Mutating a helical minibinder against a WXG100 family protein

A tryptophan sits in a loop between the helices of the target, a WXG100 family type VII secretion protein from Planctomycetaceae. It marks one end of a long surface rich in leucine, valine and alanine, with charged and polar residues scattered along it.

The target sequence is: MQIGNLQAGAGKLQDSLERLETTWGRVSDAWRDEQSRRFEEEHLRHVAEDVQAVLPAVAHVVQVLQSAGRELSDC

The starting minibinder, 89 residues long, is: YSKRIIKEIIEEFEKLDKLLEESAENTEEAAEKIEKLAKKISESGDGADPLGAPLIKEIIELKKVFVLIIADNEEIMGELNKIIEELIS

Predicted starting complex, target first:
């Protein structure tokens, strides 16, 4: 079982979101109209919320596997 | 008893898989929307599109990370199913 790959993926996800947010900051400084506002509200906010939900969900399943590994090993 | 515990673990990974798939779809939709917006701006006669390309790149990279995590998650679920098959035999 490759739980380290899930943990590495979570780190990459956080890093990618940070880069996206930085890039959006630059774009939104130069692009300030109704379409820009709606794009942020309708799409980027949801993507950011998805990342913020996935990170703890990955941590949870990793913990579940680690707990199960100990129980199975104790037989 | 061990089959029940492993099935419960698989259910947790299925919840993550669903969340990841929905997240990848939302990210793909964002990429499609900004690509269409950038195309409309280009058609209006602006000489450059310096705003759309970097944003599109970062959205695509984020989707790729979701897809990588999906692959890893599904591999673990496959391993757990193999353990269940061994217990059933």
């Amino acid at each position: 079982m490759q739980i380290g790959n899930l943990q590495a993926g979570a780190g990459k996800l956080q890093d990618s979101l940070e880069r996206l947010e930085t890039t959006w900051g630059r774009v939104s400084d130069a692009w300030r109209d109704e379409q820009s506002r709606r794009f942020e509200e309708e799409h980027l906010r949801h993507v950011a919320e998805d990342v913020q939900a996935v990170l703890p969900a990955v941590a949870h399943v990793v913990q579940v596997l680690q707990s199960a590994g100990r129980e199975l090993s104790d037989c | 008893y061990s089959k029940r515990i492993i099935k419960e673990i698989i259910e947790e990974f299925e919840k993550l898989d669903k969340l990841l798939e929905e997240s990848a779809e939302n990210t793909e939709e964002a990429a499609e929307k900004i690509e269409k917006l950038a195309k409309k701006i280009s058609e209006s006669g602006d000489g450059a599109d310096p705003l759309g390309a970097p944003l599109i790149k970062e959205i695509i990279e984020l989707k790729k990370v979701f897809v990588l995590i999906i692959a890893d998650n599904e591999e673990i679920m496959g391993e757990l199913n193999k353990i269940i098959e061994e217990l059933i035999s």

The binder lays two helices along this surface. Helix 1 runs from target A68 toward the tryptophan, W31, and helix 2 returns from target A30 to M1. All structures and binding effects here are computed predictions, and experiments might show otherwise. Each variant is made from, and compared with, the best design so far, called the template.

Changing L to S at position 55 and V to A at position 65 renders the binder far less sticky toward the target in the prediction. On helix 2, L55 rests against target T23, W24 and V27, and V65 against target K12 and L13. Neither smaller replacement keeps a steady contact, and the binder adopts a different pose. Lost nonpolar surface is the likely cause, though the two mutations cannot be separated.

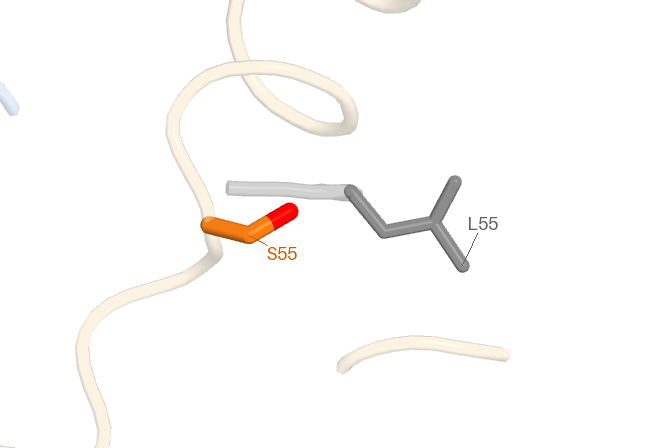
L to S at position 55, with the old binder laid onto the new pose; old side chains are gray, new ones orange and target residues blue, though none is near enough to appear here. Each close-up shows one of several predicted models, with close polar atoms joined by dashes; the discussion ignores those that don't recur across predictions.

Against the template, E to S at position 12 with I to L at position 76 computes as unfavorable for binding. On helix 1, S12 keeps the glutamate's hydrogen bond to target H60 and also touches V61. On helix 2, L76 still meets target L6 but trades L65 for M1. Binder L19 and L51 lose target V54 and A30 respectively, so scattered packing changes may add up to the loss.

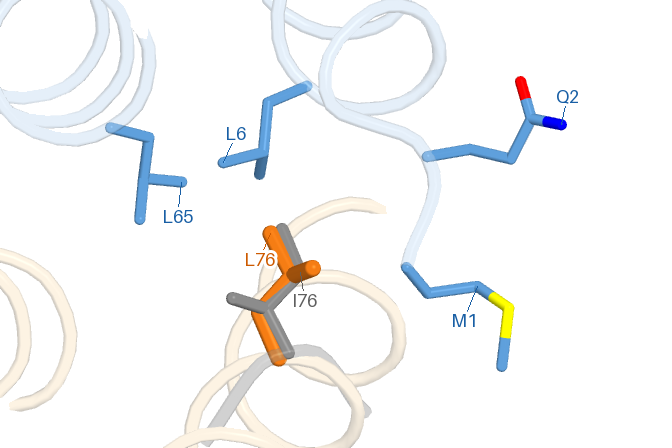
I to L at position 76, with target M1, Q2, L6 and L65.

For L to K at position 80, the model expects binding to fall. The leucine, late in helix 2, packs against target M1 and L65, whereas the lysine finds no lasting partner. A charged group probably suits this greasy patch poorly, and new contacts elsewhere do not compensate.

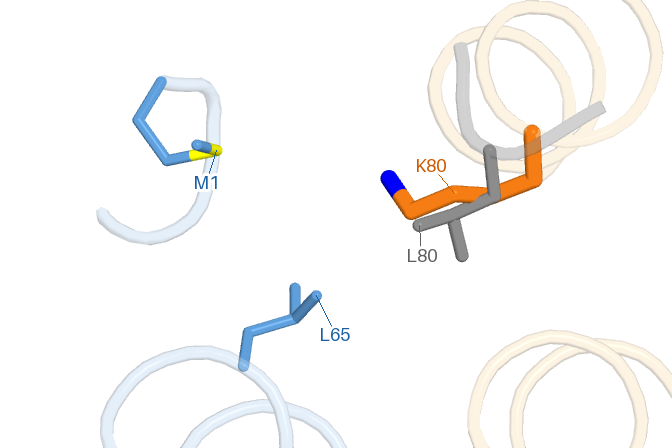
L to K at position 80, with target M1 and L65.

When E to F at position 12 is introduced into the template, predicted binding is weakened. The ring lies against target V64, but the hydrogen bond to target H60 is gone, and binder I76 loses target L65. Added hydrophobic surface seems a poor exchange for the glutamate here.

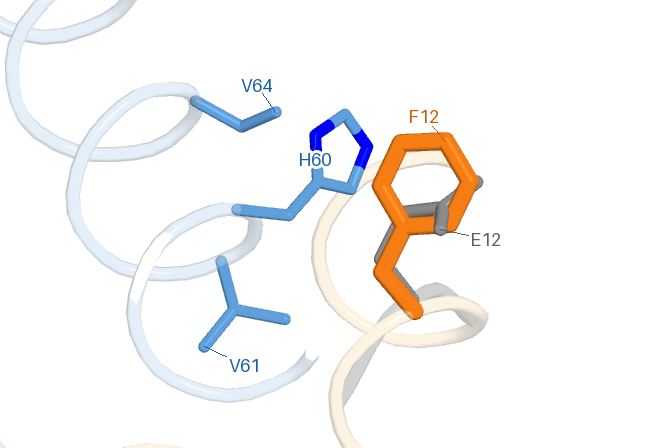
E to F at position 12, with target H60, V61 and V64.

Applied together, A to S at position 30 and I to M at position 59 yield a looser binder in the model. Binder A30, on helix 1, fits against target F39 and H43; serine hydrogen-bonds to the histidine but gives up the phenylalanine. On helix 2, residue 59 leaves target L20 for F39 and L44, while binder L55 loses target V27. Either rearrangement could be responsible.

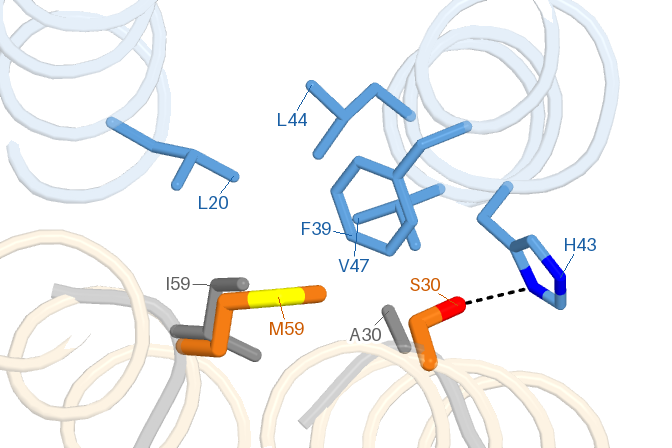
A to S at position 30 and I to M at position 59, with target L20, F39, H43, L44 and V47.

The pair E to H at position 22 and L to F at position 62 makes the modelled binder much less sticky. Binder residue 22 only grazes target D50 in either form. L62, midway along helix 2, sits against target L13, S16 and V51, and phenylalanine additionally reaches L17, L20 and V47. However, the backbone hydrogen bond to target S16 disappears. The ring may be crowding the interface, so that touching more residues does not mean fitting better.

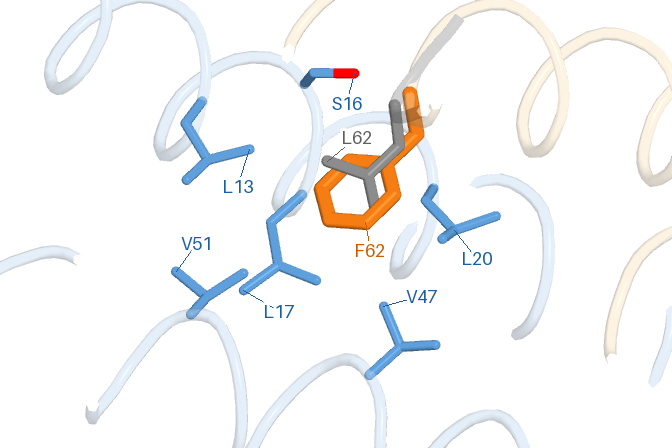
L to F at position 62, with target L13, S16, L17, L20, V47 and V51.

The computed effect of L to F at position 16 with E to Q at position 61 is flat for binding. On helix 1, F16 retains the leucine's contacts with target A57, V58 and V61 and adds V54. Binder residue 61 stays at the fringe, near target S16. The nonpolar patch appears to accept a ring without rewarding it, and the template stays as it is.

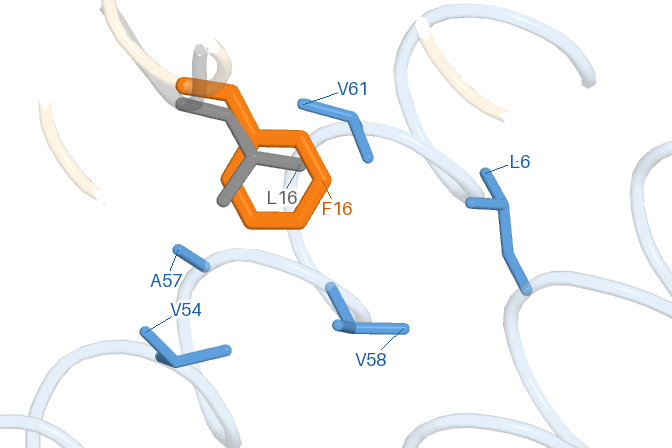
L to F at position 16, with target L6, V54, A57, V58 and V61.

For A to Y at position 30 with L to P at position 62, binding is expected to fall sharply. The original residues meet target F39 and H43, and target L13, S16 and V51, respectively. The variant cannot be placed reliably, so its contacts are unknown. Proline lacks the backbone NH that a helix needs, and tyrosine may overfill the space of an alanine; either could disrupt the complex.

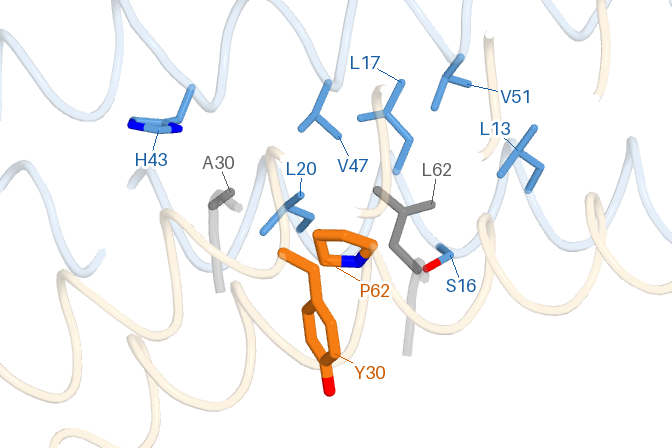
A to Y at position 30 and L to P at position 62, laid onto the earlier pose, with target residues including L13, S16, H43 and V51.

Introducing G to A at position 52 improves predicted binding. Neither residue has a persistent target contact, so direct packing does not explain the gain. Alanine favors helical structure more than glycine does and may steady the start of helix 2. Nearby, binder I41 gains target W31, while binder L51 loses target A30. This variant becomes the template.

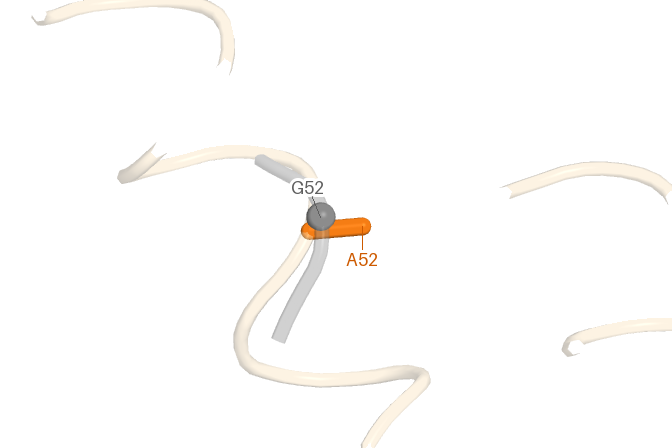
G to A at position 52, with no target residue close enough to be drawn.

The mutation I to T at position 69 yields a binder predicted to be equivalent to the template. The isoleucine, on helix 2, packs against target G9 and L13, which the smaller, more polar threonine only brushes. That packing apparently contributes little in this pose. The mutation is not kept.

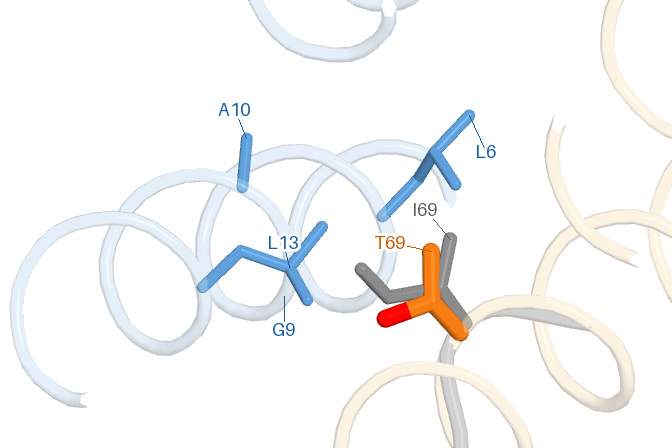
I to T at position 69, with target L6, G9, A10 and L13.

Together, L to D at position 51 and D to E at position 72 render the binder stickier in the prediction. Binder L51 lies on target R26 and V27, whereas D51 has no stable partner. Binder D72 touches target N5, but E72 lies against K12 and L13 and hydrogen-bonds to S16. The pose shifts, giving helix 2 a new set of neighbors: binder L55, for example, leaves target T23 and gains A30. Releasing one contact and forming another may jointly favor this placement, but neither mutation is tested alone. Both join A52 in the new template.

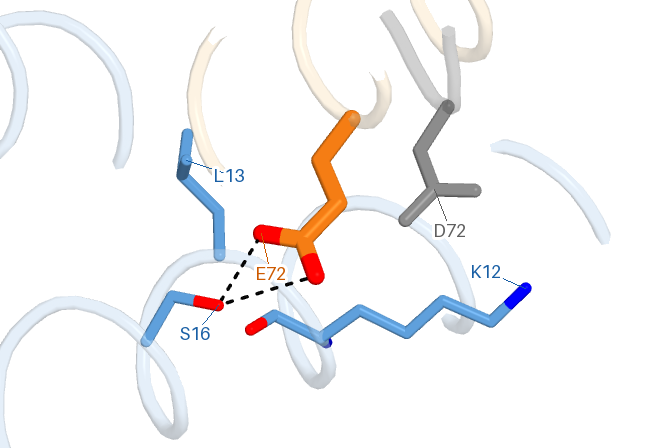
D to E at position 72, with the old binder laid onto the new pose, beside target K12, L13 and S16.

Compared with this template, I to L at position 59 computes as neutral for binding. The side chain moves from target V27 to W31, and binder L37 loses target F39. One nonpolar contact seems to stand in for another, and the isoleucine is retained.

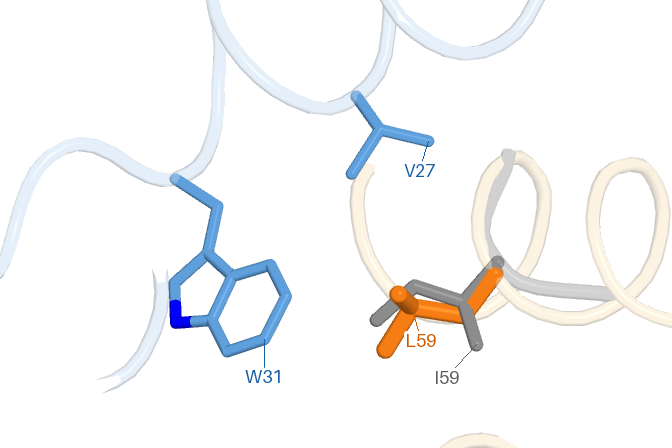
I to L at position 59, with target V27 and W31.

For E to Q at position 58, the model expects binding to hold. Glutamine preserves the packing of this helix 2 residue against target R26 and V27 but forfeits the salt bridge to R26. The charge pair probably adds little, as is common where water competes for both partners. The template is unchanged.

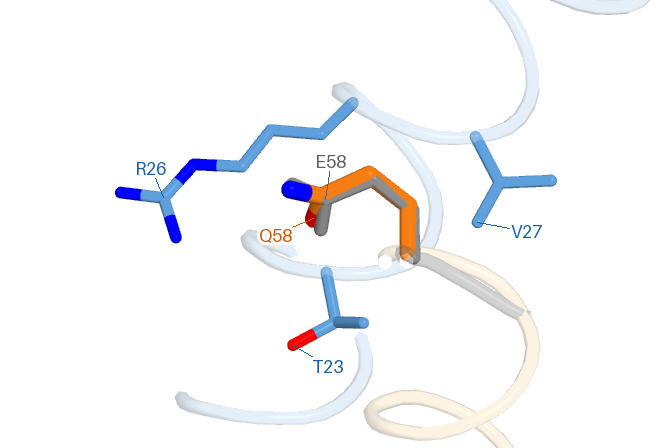
E to Q at position 58, with target T23, R26 and V27.

When E to K at position 22 is introduced, predicted binding is left essentially unchanged. The glutamate on helix 1 hardly reaches target D50, while lysine lies against it and forms a salt bridge. The cost of ordering and desolvating a flexible side chain may cancel the attraction. The lysine is not carried forward.

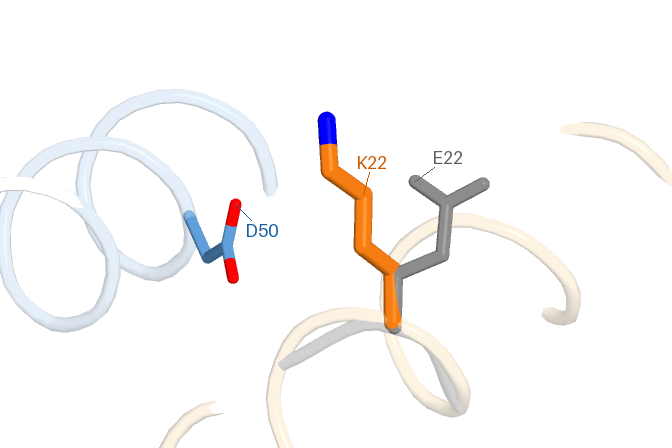
E to K at position 22, with target D50.

One helical turn along, N to D at position 26 gives a binder modelled as on a par with the template. The asparagine hydrogen-bonds to target D50; aspartate stays in contact but sets one negative charge beside another. Binder S23 loses target D50, and binder E29 gains target H43. The contacts do not clearly explain why the repulsion is tolerated, and the template keeps N26.

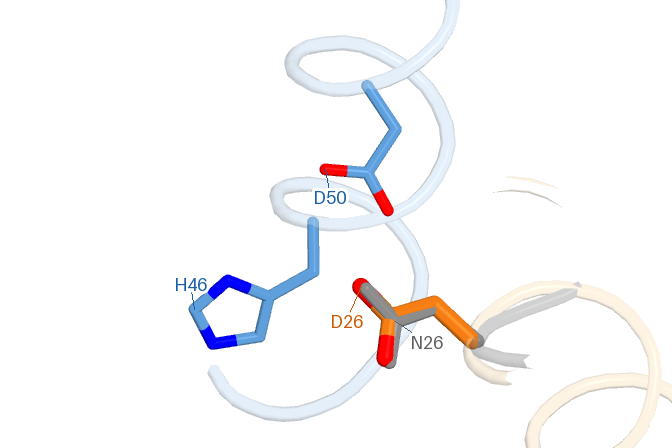
N to D at position 26, with target H46 and D50.

Changing F to V at position 13 along with I to L at position 59 leaves the binder no more or less sticky in the model. On helix 1, F13 covers target V61 and L65, whereas valine scarcely meets V61. Binder L59 keeps target V27 and adds W31. Since that leucine is neutral alone, the ring at position 13 appears dispensable. Neither mutation is adopted.

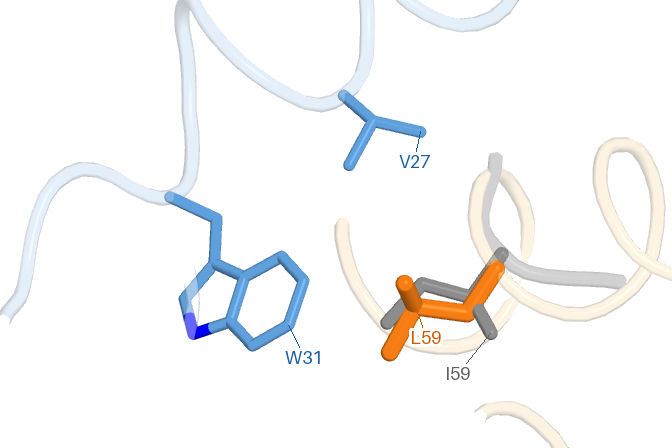
I to L at position 59 in the double mutant, with target V27 and W31.

Against the template, E to N at position 61 with E to W at position 72 has a negative computed effect on binding. Binder N61 loses the glutamate's salt bridge to target R19. Binder W72 gives up target K12, L13 and the hydrogen bond to S16, settling on N5 instead. The pose shifts, and binder L55 returns to target T23 from A30 and W31. This partial return to the earlier placement may underlie the loss, though either mutation could drive it.

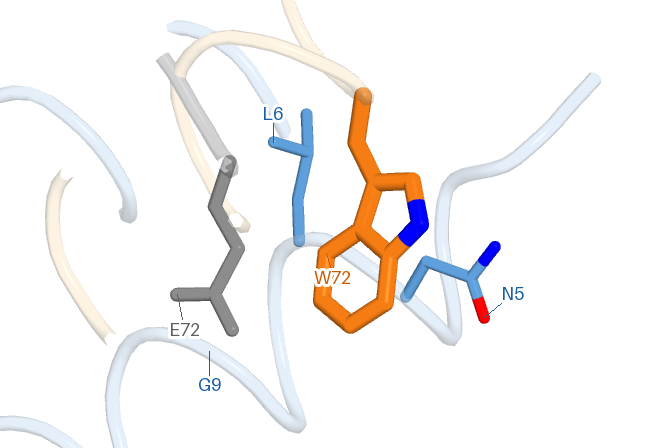
E to W at position 72, with the old binder laid onto the new pose, beside target N5, L6 and G9.

The best design overall carries L to D at position 51, G to A at position 52 and D to E at position 72. It is predicted to bind better than the starting design, and its interface is modelled with confidence. Its sequence is: YSKRIIKEIIEEFEKLDKLLEESAENTEEAAEKIEKLAKKISESGDGADPDAAPLIKEIIELKKVFVLIIAENEEIMGELNKIIEELIS

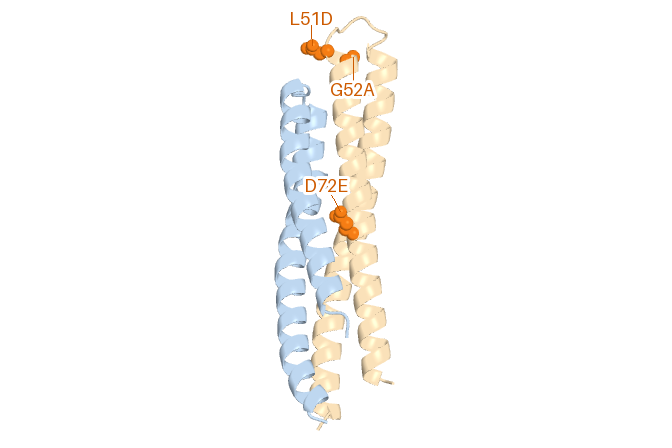
The whole final complex, with the target pale blue, the binder pale orange and the side chains that differ from the start as orange spheres.

The predictions favor a binder that covers this target's long nonpolar face with two well-fitted helices. On helix 1, hydrophobic I9, L16 and L20 follow the target from A68 to V54, the small A30 fits against target F39 and H43, and I34 and L37 meet target W31 and F39. On helix 2 in the final pose, L55 lies on target A30 and W31, L62 on T23, W24 and V27, V65 and F66 on L20, and L80 on L6. Several of these positions are never mutated, so their roles rest on the modelled structure alone. Positions 13, 16 and 59 each tolerate another nonpolar side chain.

The predicted gains come from alanine at binder position 52, which may support the helix, and from aspartate at 51 together with glutamate at 72, which reaches target S16. Glutamate is also preferred at position 12, opposite target H60. Adjusting the charges facing target D50 or R26 makes little difference.

The model disfavors lysine at binder position 80 and phenylalanine at 12. Its largest losses, all from paired mutations of the starting design, accompany shrinking 55 and 65 together or placing phenylalanine or proline at 62. Medium-sized aliphatic side chains are therefore the best-supported choice at those positions, and an extra contact is not by itself a reason to expect tighter binding.